# Designing a nanobody against Thorarchaeota profilin

The target is profilin from a Thorarchaeota archaeon: MESAIDNAWKALYFNNSKFQAFAVSAGSKIIWQTSNWNLVNGIEEIDHSMRSGADISLDGTEYGTVIREKHRYAGTAPDGKGHLLMAQIVGDTWVIAWVEESAIPALALVDLEMAAIGLKGAV

The starting nanobody, numbered sequentially along its chain, is: EVQLQASGGGFVQPGGSLRLSCAASGYTFSSYDMGWFRQAPGKEREFVSAIFRIGGGGTYYADSVKGRFTISRDNSKNTVYLQMNSLRAEDTATYYCAPFMPSPTYDFADYVLYWGQGTQVTVSS

Here is the predicted structure of the unmutated complex.
């Protein structure tokens, strides 16, 4: 499991280095994350915002919703603070990523969704 | 070409202080997490400290240096710094700075993208 997630992250990063942080959640728990990005204290707020329809706020940064669908999400922060992306793997398991401001959220989300597809059998 | 030059090393007495600098050229410095590593003779390189690009520029320190060393960065100068206080003989090593890809562990050496030239720090009694 952890080796498959690490391989998926490496593949995503080397395909698109605008991805600068990556995590996997199951329910309200982070089961894997890059050490430069601590989502453990924020994952419950993310889950709550996804269920309520509110914009996601993380560490004082509010991400305005660009895409919100059952299986995927993209949000953009103001002032060049980048984009928050999420894609479902299976059930309550998700990949969560941050990309720098220069990325196009909808295109980067496709890359993240491909990583999620690659993890279906491994998580 | 990517160039990483660590400088500021030298000889210092136990309890003294040094400030290391690492200048990068050949690409955008602000795009990477940066770390300091060190290698004593006959030992493998070990992690010293990291400063992250995102998350408000968070920092992380090896237990052996926590409270004594402070990492910082100046993206306008493409430079990372290591302020070393309360130096001990066991801090004697060649010090390297390096960019690394975001890593799931706090042993960042396996995620280093490039190694540069180091600077010698010698703490003599």
């Amino acid at each position: 499991m952890e080796s498959a997630i690490d391989n998926a992250w490496k593949a995503l990063y080397f395909n698109n280095s605008k991805f600068q942080a990556f995590a996997v959640s199951a329910g309200s728990k982070i089961i894997w994350q890059t050490s430069n990005w601590n989502l453990v204290n924020g994952i419950e707020e993310i889950d709550h915002s996804m269920r309520s329809g509110a914009d996601i706020s993380l560490d004082g940064t509010e991400y305005g919703t660009v895409i919100r669908e059952k299986h995927r999400y993209a949000g953009t922060a103001p002032d060049g603070k980048g984009h928050l992306l999420m894609a479902q793997i299976v059930g309550d398991t998700w990949v969560i990523a941050w990309v720098e401001e220069s990325a196009i959220p909808a295109l980067a989300l496709v890359d993240l969704e491909m990583a999620a597809i690659g993890l279906k059998g491994a998580v | 070409e990517v160039q990483l030059q660590a400088s500021g090393g030298g000889f210092v007495q136990p309890g003294g202080s040094l400030r290391l600098s690492c200048a990068a050229s050949g690409y955008t410095f602000s795009s990477y997490d940066m770390g300091w590593f060190r290698q004593a003779p006959g030992k493998e390189r070990e992690f010293v400290s990291a400063i992250f690009r995102i998350g408000g520029g968070g920092t992380y320190y090896a237990d052996s240096v926590k409270g004594r060393f402070t990492i910082s960065r100046d993206n306008s100068k493409n430079t990372v710094y290591l302020q070393m206080n309360s130096l001990r003989a066991e801090d004697t090593a060649t010090y390297y700075c390096a960019p690394f890809m975001p890593s799931p562990t706090y042993d960042f050496a396996d995620y280093v993208l490039y190694w540069g030239q180091g600077t010698q720090v010698t703490v003599s009694s």

Nothing here is measured in a lab: the structures are computed, and each outcome reflects how a model scores the predicted interface.

## 1. What happens with F52L+R53K+S103R?

In the binder's CDR2, Phe52 rests against target Ser35 and Asn36, while Arg53 touches target Gln20 and forms a salt bridge with Glu100. In CDR3, Ser103 hydrogen-bonds to target Ser35.

Predicted affinity decreases sharply. The model cannot place the binder reliably, so no contacts point to the mutation responsible.

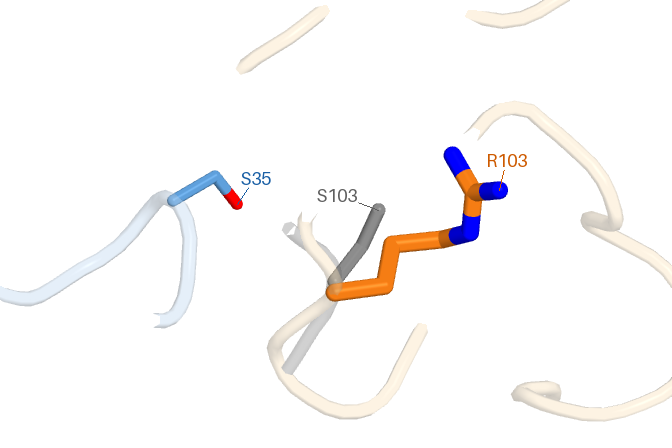
S103R near target Ser35, with the old side chain gray, the new one orange and target residues blue. Throughout, dashed lines are the polar contacts of just the one model drawn; the text follows the consensus of the predictions, so the two can differ.

## 2. How does P102G+Y106I+Y111W fare?

All three sit in CDR3. Pro102 nestles among target Trp9, Tyr13, Gln20, Thr34 and Asn36, its backbone hydrogen-bonded to Trp9. Tyr106 touches target Ser35, and Tyr111 meets target Asp6 and Lys10.

The design comes out behind in the prediction, with no dependable pose. Replacing a rigid, well-surrounded proline with glycine may both loosen the loop and leave a gap.

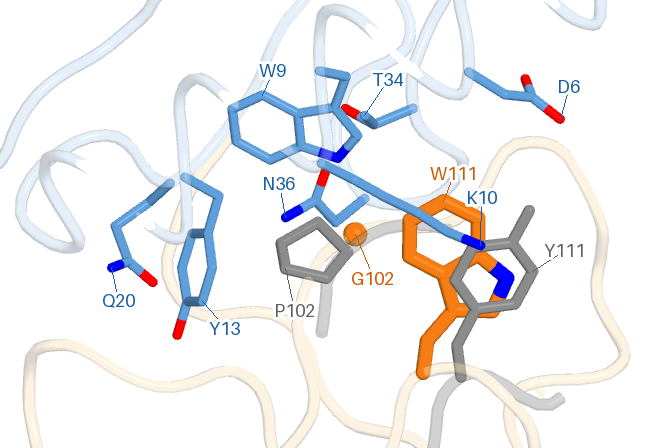
P102G and Y111W with target Asp6, Trp9, Lys10 and Tyr13.

## 3. What does I54L+P104R do?

Ile54, in CDR2, lies against target Asn36, Trp37 and Trp98. Pro104, in CDR3, touches target Trp32.

Predicted affinity increases substantially, and this becomes the parent. Arg104 keeps the Trp32 contact and adds a salt bridge to target Glu2, while Leu54 retains only the two tryptophans. The new charge pair plausibly drives the gain, even though the Arg53 salt bridge and Tyr111's contacts disappear.

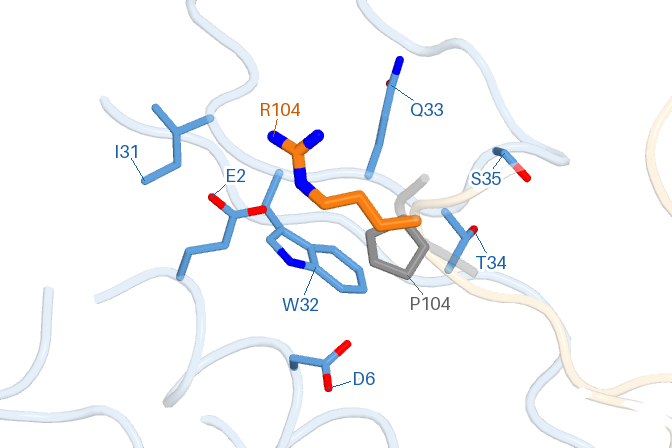
P104R with target Glu2, Asp6 and Trp32.

## 4. Where does L54I+S103R lead?

Binder Leu54 touches target Trp37 and Trp98, and binder Ser103 is tied to target Ser35 by backbone hydrogen bonds.

This design is superior by the score and takes over as parent. The restored Ile54 regains target Asn36. Arg103 keeps the Ser35 bonds and forms a salt bridge with target Asp6, which may outweigh repulsion from nearby Lys10. S103R also appears in design 1, so that loss probably stems from its CDR2 mutations or the different background.

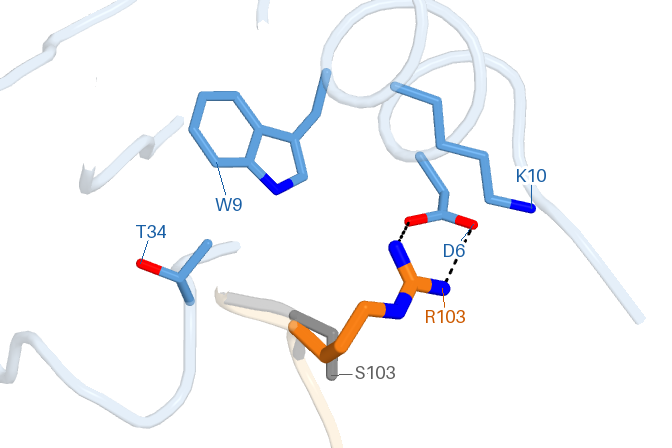
S103R with target Asp6, Trp9, Lys10 and Thr34.

## 5. What comes of F52G+R103H?

The parent's Phe52 leans on target Asn36, and its Arg103 engages target Asp6 and Ser35.

The result is far inferior by the score, and its placement is uncertain. Glycine removes the aromatic ring, and histidine is shorter than arginine and mostly neutral, so either could contribute.

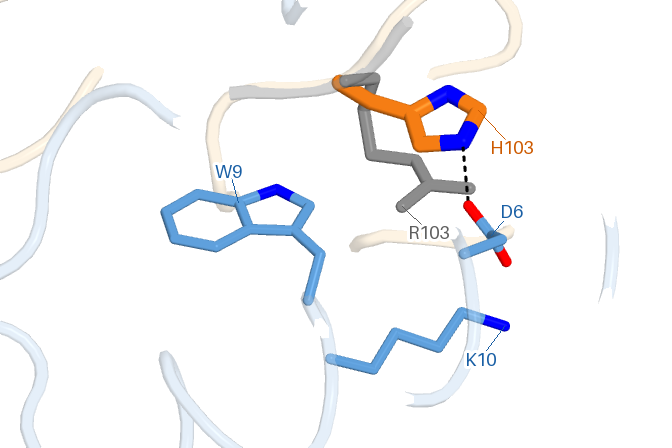
R103H with target Asp6, Trp9 and Lys10.

## 6. How does CDR2 respond to F52L+I54V?

Binder Phe52 and Ile54 both contact target Asn36, with Ile54 also reaching Trp37 and Trp98.

Predicted affinity decreases steeply, and no trustworthy pose emerges. Both replacements stay hydrophobic but shrink, suggesting that size and shape matter on this patch.

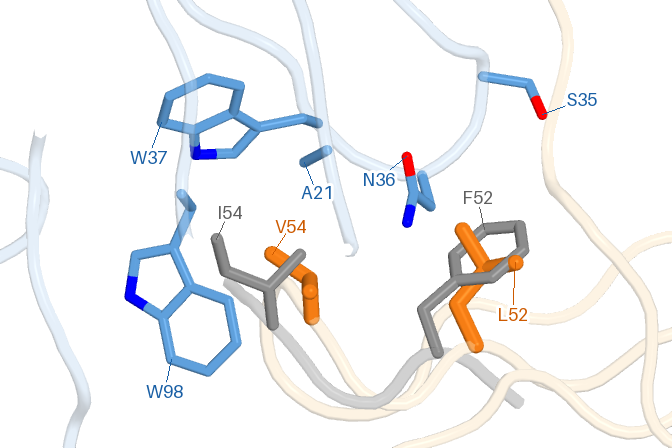
I54V and F52L with target Ser35, Asn36, Trp37 and Trp98.

## 7. What is the effect of R103G+Y106V?

Binder Arg103 pairs with target Asp6 and bonds to Ser35, which binder Tyr106 also touches.

The design falls far behind in the prediction. Gly103 keeps only a backbone bond to Ser35, and Val106 has no lasting contact. Binder Asp33 also loses its hydrogen bond to target Asn36. Although Arg53 and Tyr111 recover their original polar contacts, these apparently cannot compensate.

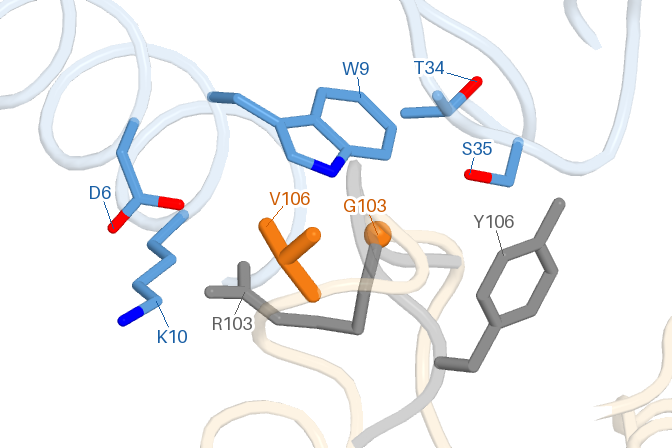
R103G and Y106V with target Asp6, Lys10 and Ser35.

## 8. How does P102L+R104V compare?

Binder Pro102 sits against target Trp9, Tyr13 and their neighbors. In this parent's model, Arg104 simply rests on target Trp32.

Predicted affinity decreases greatly, with no reliable pose to inspect. Leucine may disturb the loop shape that proline sets, and valine lacks arginine's reach and charge.

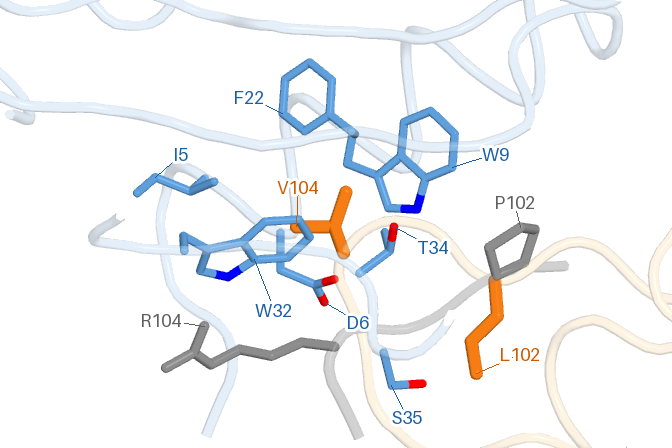
P102L and R104V laid onto the parent's pose, with target Asp6, Trp9 and Trp32.

## 9. What follows from F52Q+R53Y+I54M?

These consecutive CDR2 residues cover target Asn36, Trp37 and Trp98. Arg53 also hydrogen-bonds to the backbone of target Gly80 and pairs with Glu101.

By the score, this design is much inferior, and the model finds no convincing placement. Losing a ring, a charge and a branched side chain together leaves the cause unresolved.

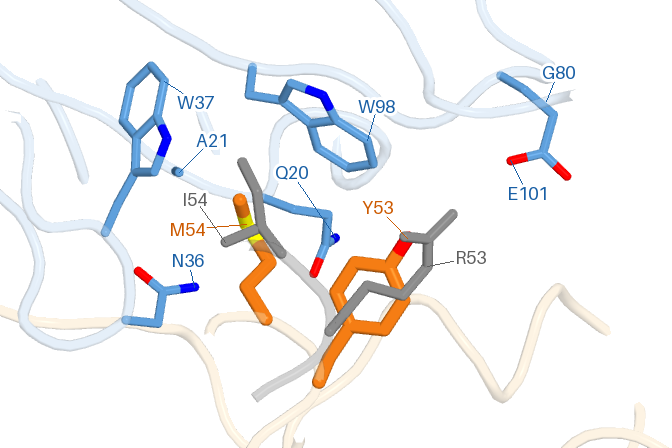
I54M and R53Y with target Trp37, Gly80, Trp98 and Glu101.

## 10. What does S31N+G55N+T105D bring?

Ser31, in CDR1, touches target Glu100. Gly55, in CDR2, has no persistent contact, and Thr105, in CDR3, makes a backbone hydrogen bond with target Ser35.

The design comes out ahead in the prediction and is the new parent. Asn31 keeps Glu100 and adds a backbone hydrogen bond with target Gln20, Asn55 bonds to target Thr61, and Asp105 only grazes Ser35. Binder Tyr32 also gains a bond to target Ser17. This wider polar network may outweigh the losses, which include Arg53's salt bridge to target Glu101.

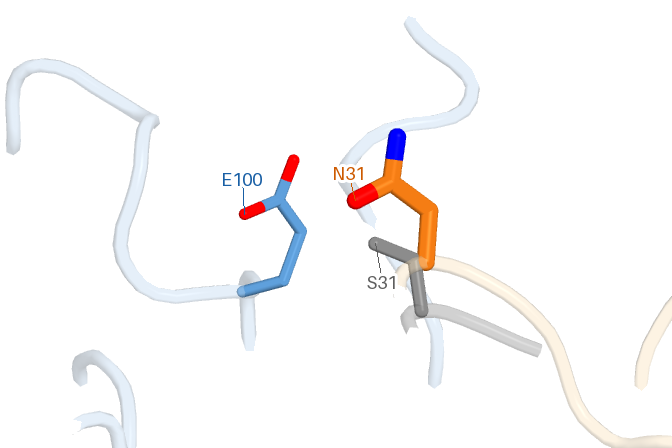
S31N beside target Glu100.

## 11. How does F52S+R53Y turn out?

Binder Phe52 touches target Asn36, while Arg53 lies on target Trp98 and bonds to the Gly80 backbone.

Predicted affinity decreases markedly. Ser52 hardly reaches Asn36, and Tyr53 contacts target Gln20 and Trp98 but not Gly80. The Tyr32 bond to target Ser17 also goes. A ring at binder position 53 seemingly cannot make up for these losses.

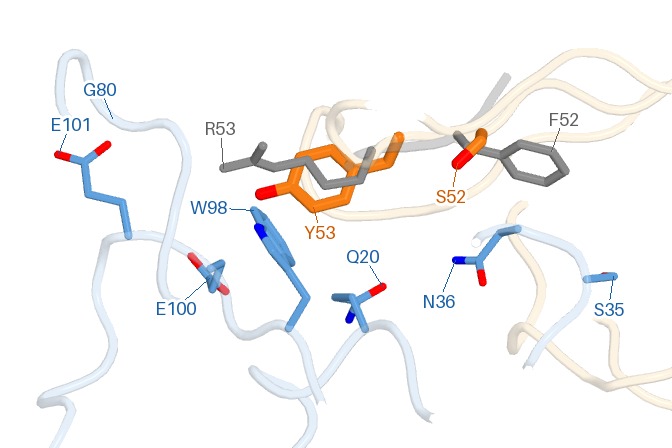
R53Y and F52S with target Gln20, Asn36, Gly80 and Trp98.

## 12. What changes with N31M+D33G+R104Q?

In CDR1, Asn31 meets target Gln20 and Glu100, and Asp33 hydrogen-bonds to target Asn36. In this parent, Arg104 engages both target Glu2 and Trp32.

The prediction puts this design far behind. Met31 keeps the Gln20 bond and trades Glu100 for target Lys18, while Gly33 loses Asn36. Gln104 hydrogen-bonds to Trp32 but cannot form the salt bridge. Removing polar anchors from two loops is a likely cause.

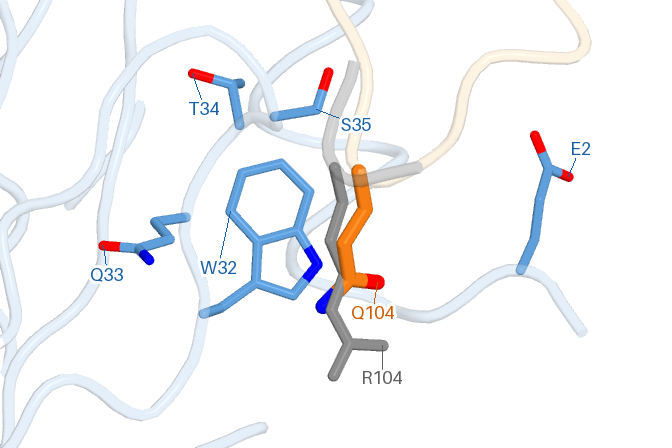
R104Q with target Glu2 and Trp32.

## 13. What about R53G+R103E+Y111V?

Binder Arg53 contacts target Gly80 and Trp98, Arg103 pairs with target Asp6 near Lys10, and Tyr111 rests on that lysine.

The design is inferior by a wide margin in the score. Gly53 only brushes Trp98, and Val111 loses contact. Glu103 retains a backbone bond to target Ser35 but forms no salt bridge with Lys10. An acid probably suits the neighborhood of Asp6 poorly, though the two shortened side chains could matter as much.

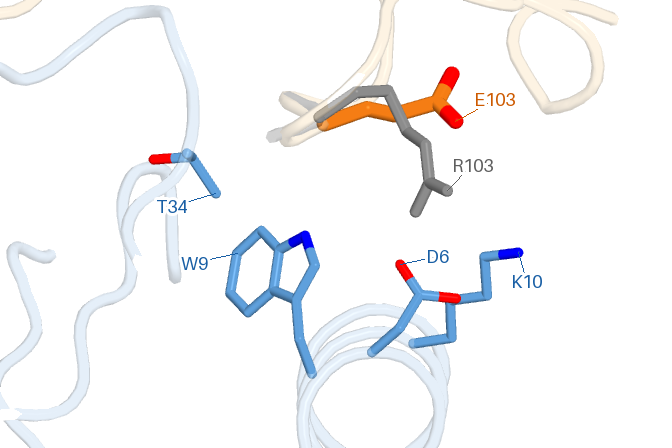
R103E with target Asp6, Trp9 and Lys10.

## 14. Where does D33Y+F52Y land?

Both binder residues meet target Asn36, Asp33 through a hydrogen bond and Phe52 through packing.

It lands far behind in the prediction, without a credible pose. Two tyrosines may crowd Asn36, although the modest F52Y mutation cannot be judged separately.

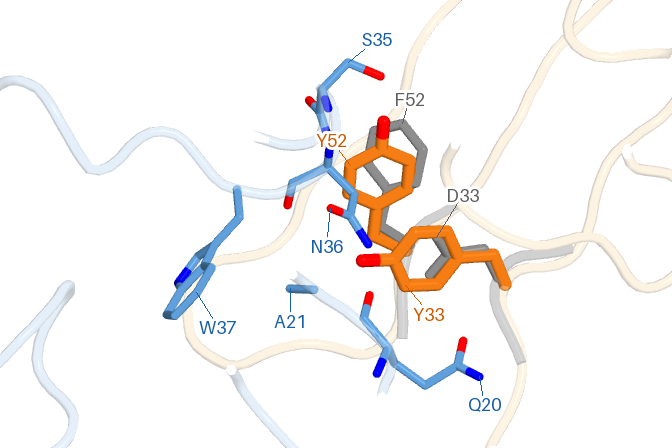
D33Y and F52Y laid onto the parent's pose, with target Ser35, Asn36 and Trp37.

## 15. What results from I54Y+R104H+Y106E?

Binder Ile54 sits on target Trp37 and Trp98, Arg104 spans target Glu2 and Trp32, and Tyr106 touches target Ser35.

There is a large decrease in predicted affinity. Neither Tyr54 nor Glu106 holds a stable contact. His104 keeps Trp32 and bonds to the backbone of target Gln33, but misses Glu2. The lost hydrophobic packing and charge pair probably both count.

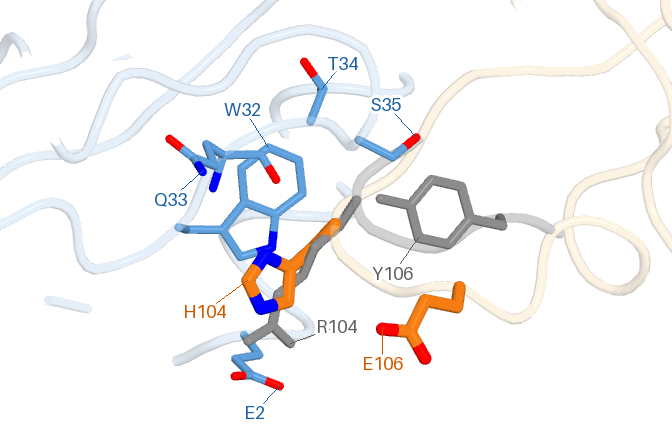
R104H and Y106E with target Glu2, Trp32, Gln33 and Ser35.

## 16. How does N31S+R103S perform?

Both mutations restore starting residues. Binder Asn31 contacts target Gln20 and Glu100, and Arg103 contacts target Asp6 and Ser35.

The pair is inferior to the parent by the score. Ser31 hydrogen-bonds to Glu100 but loses Gln20. Ser103 keeps the Ser35 bonds without the Asp6 salt bridge, and Tyr111 leaves target Lys10. The preserved backbone bonds may explain why the drop is milder than in most other designs.

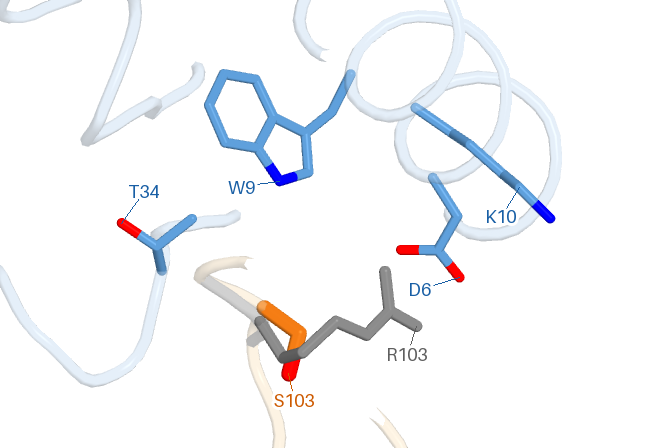
R103S with target Asp6, Trp9 and Lys10.

## 17. What does F100W+P102Y+R104A do to CDR3?

Binder Phe100 skims target Tyr13, Pro102 fits against target Trp9, Tyr13, Gln20 and Thr34, and Arg104 contacts target Glu2 and Trp32.

Predicted affinity decreases heavily, and the binder shifts position. Trp100 has no consistent contact, Tyr102 meets target Trp9, Thr34 and Asn36, and Ala104 moves onto Trp9 and Tyr13. The bulkier loop may no longer seat as before, and it has lost its link to Glu2.

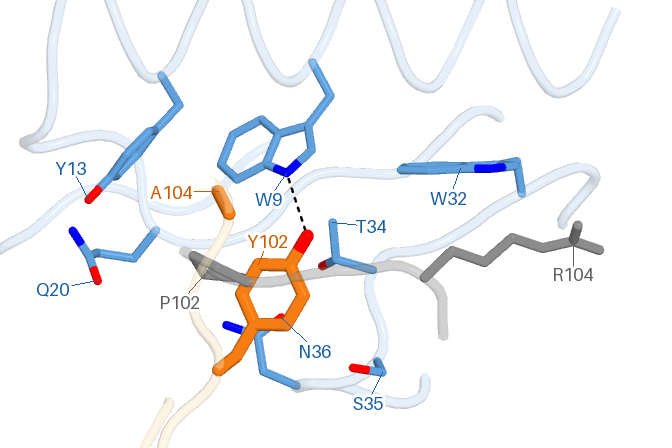
P102Y and R104A with target Trp9, Tyr13, Trp32 and Asn36.

## What the predictions favor

Design 10 is the best overall, with predicted affinity far above the start and a confidently modelled interface. It carries S31N+G55N+S103R+P104R+T105D: EVQLQASGGGFVQPGGSLRLSCAASGYTFSNYDMGWFRQAPGKEREFVSAIFRINGGGTYYADSVKGRFTISRDNSKNTVYLQMNSLRAEDTATYYCAPFMPRRDYDFADYVLYWGQGTQVTVSS

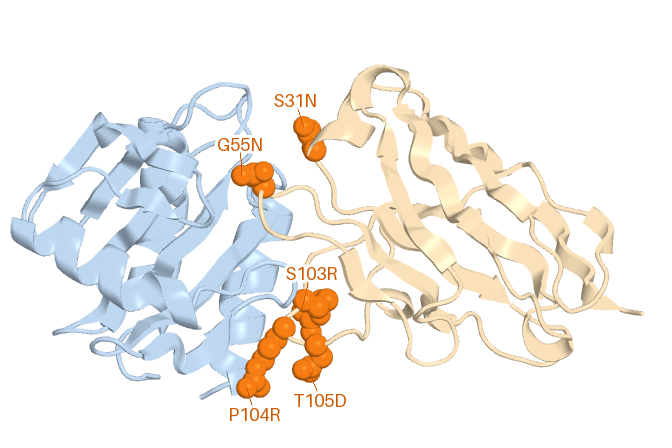
The final complex, with the target pale blue, the binder pale orange and side chains that differ from the start as orange spheres.

Every design combines mutations, so individual preferences remain inferences. In CDR3, the predictions favor arginines at 103 and 104, whose long, positive side chains reach target Asp6 and Glu2. Position 103 also ties its backbone to target Ser35, and 104 covers target Trp32. Met101 and the compact, rigid Pro102 supply nonpolar packing against target Trp9 and Tyr13, while Tyr106 and Tyr111 rest on target Ser35 and Lys10.

In CDR2, the favored residues are Phe52 against target Asn36, Arg53 at target Gly80 and Trp98, and isoleucine or leucine at 54 against target Trp37 and Trp98. Around these, polar binder residues add hydrogen bonds: Asn31's backbone to target Gln20, Tyr32 to Ser17, Asp33 to Asn36 and Asn55 to Thr61.

The predictions argue against removing any of these three arginines or replacing Asp33, Phe52 or Pro102. Every design that does so comes out behind, even when the substitution looks conservative.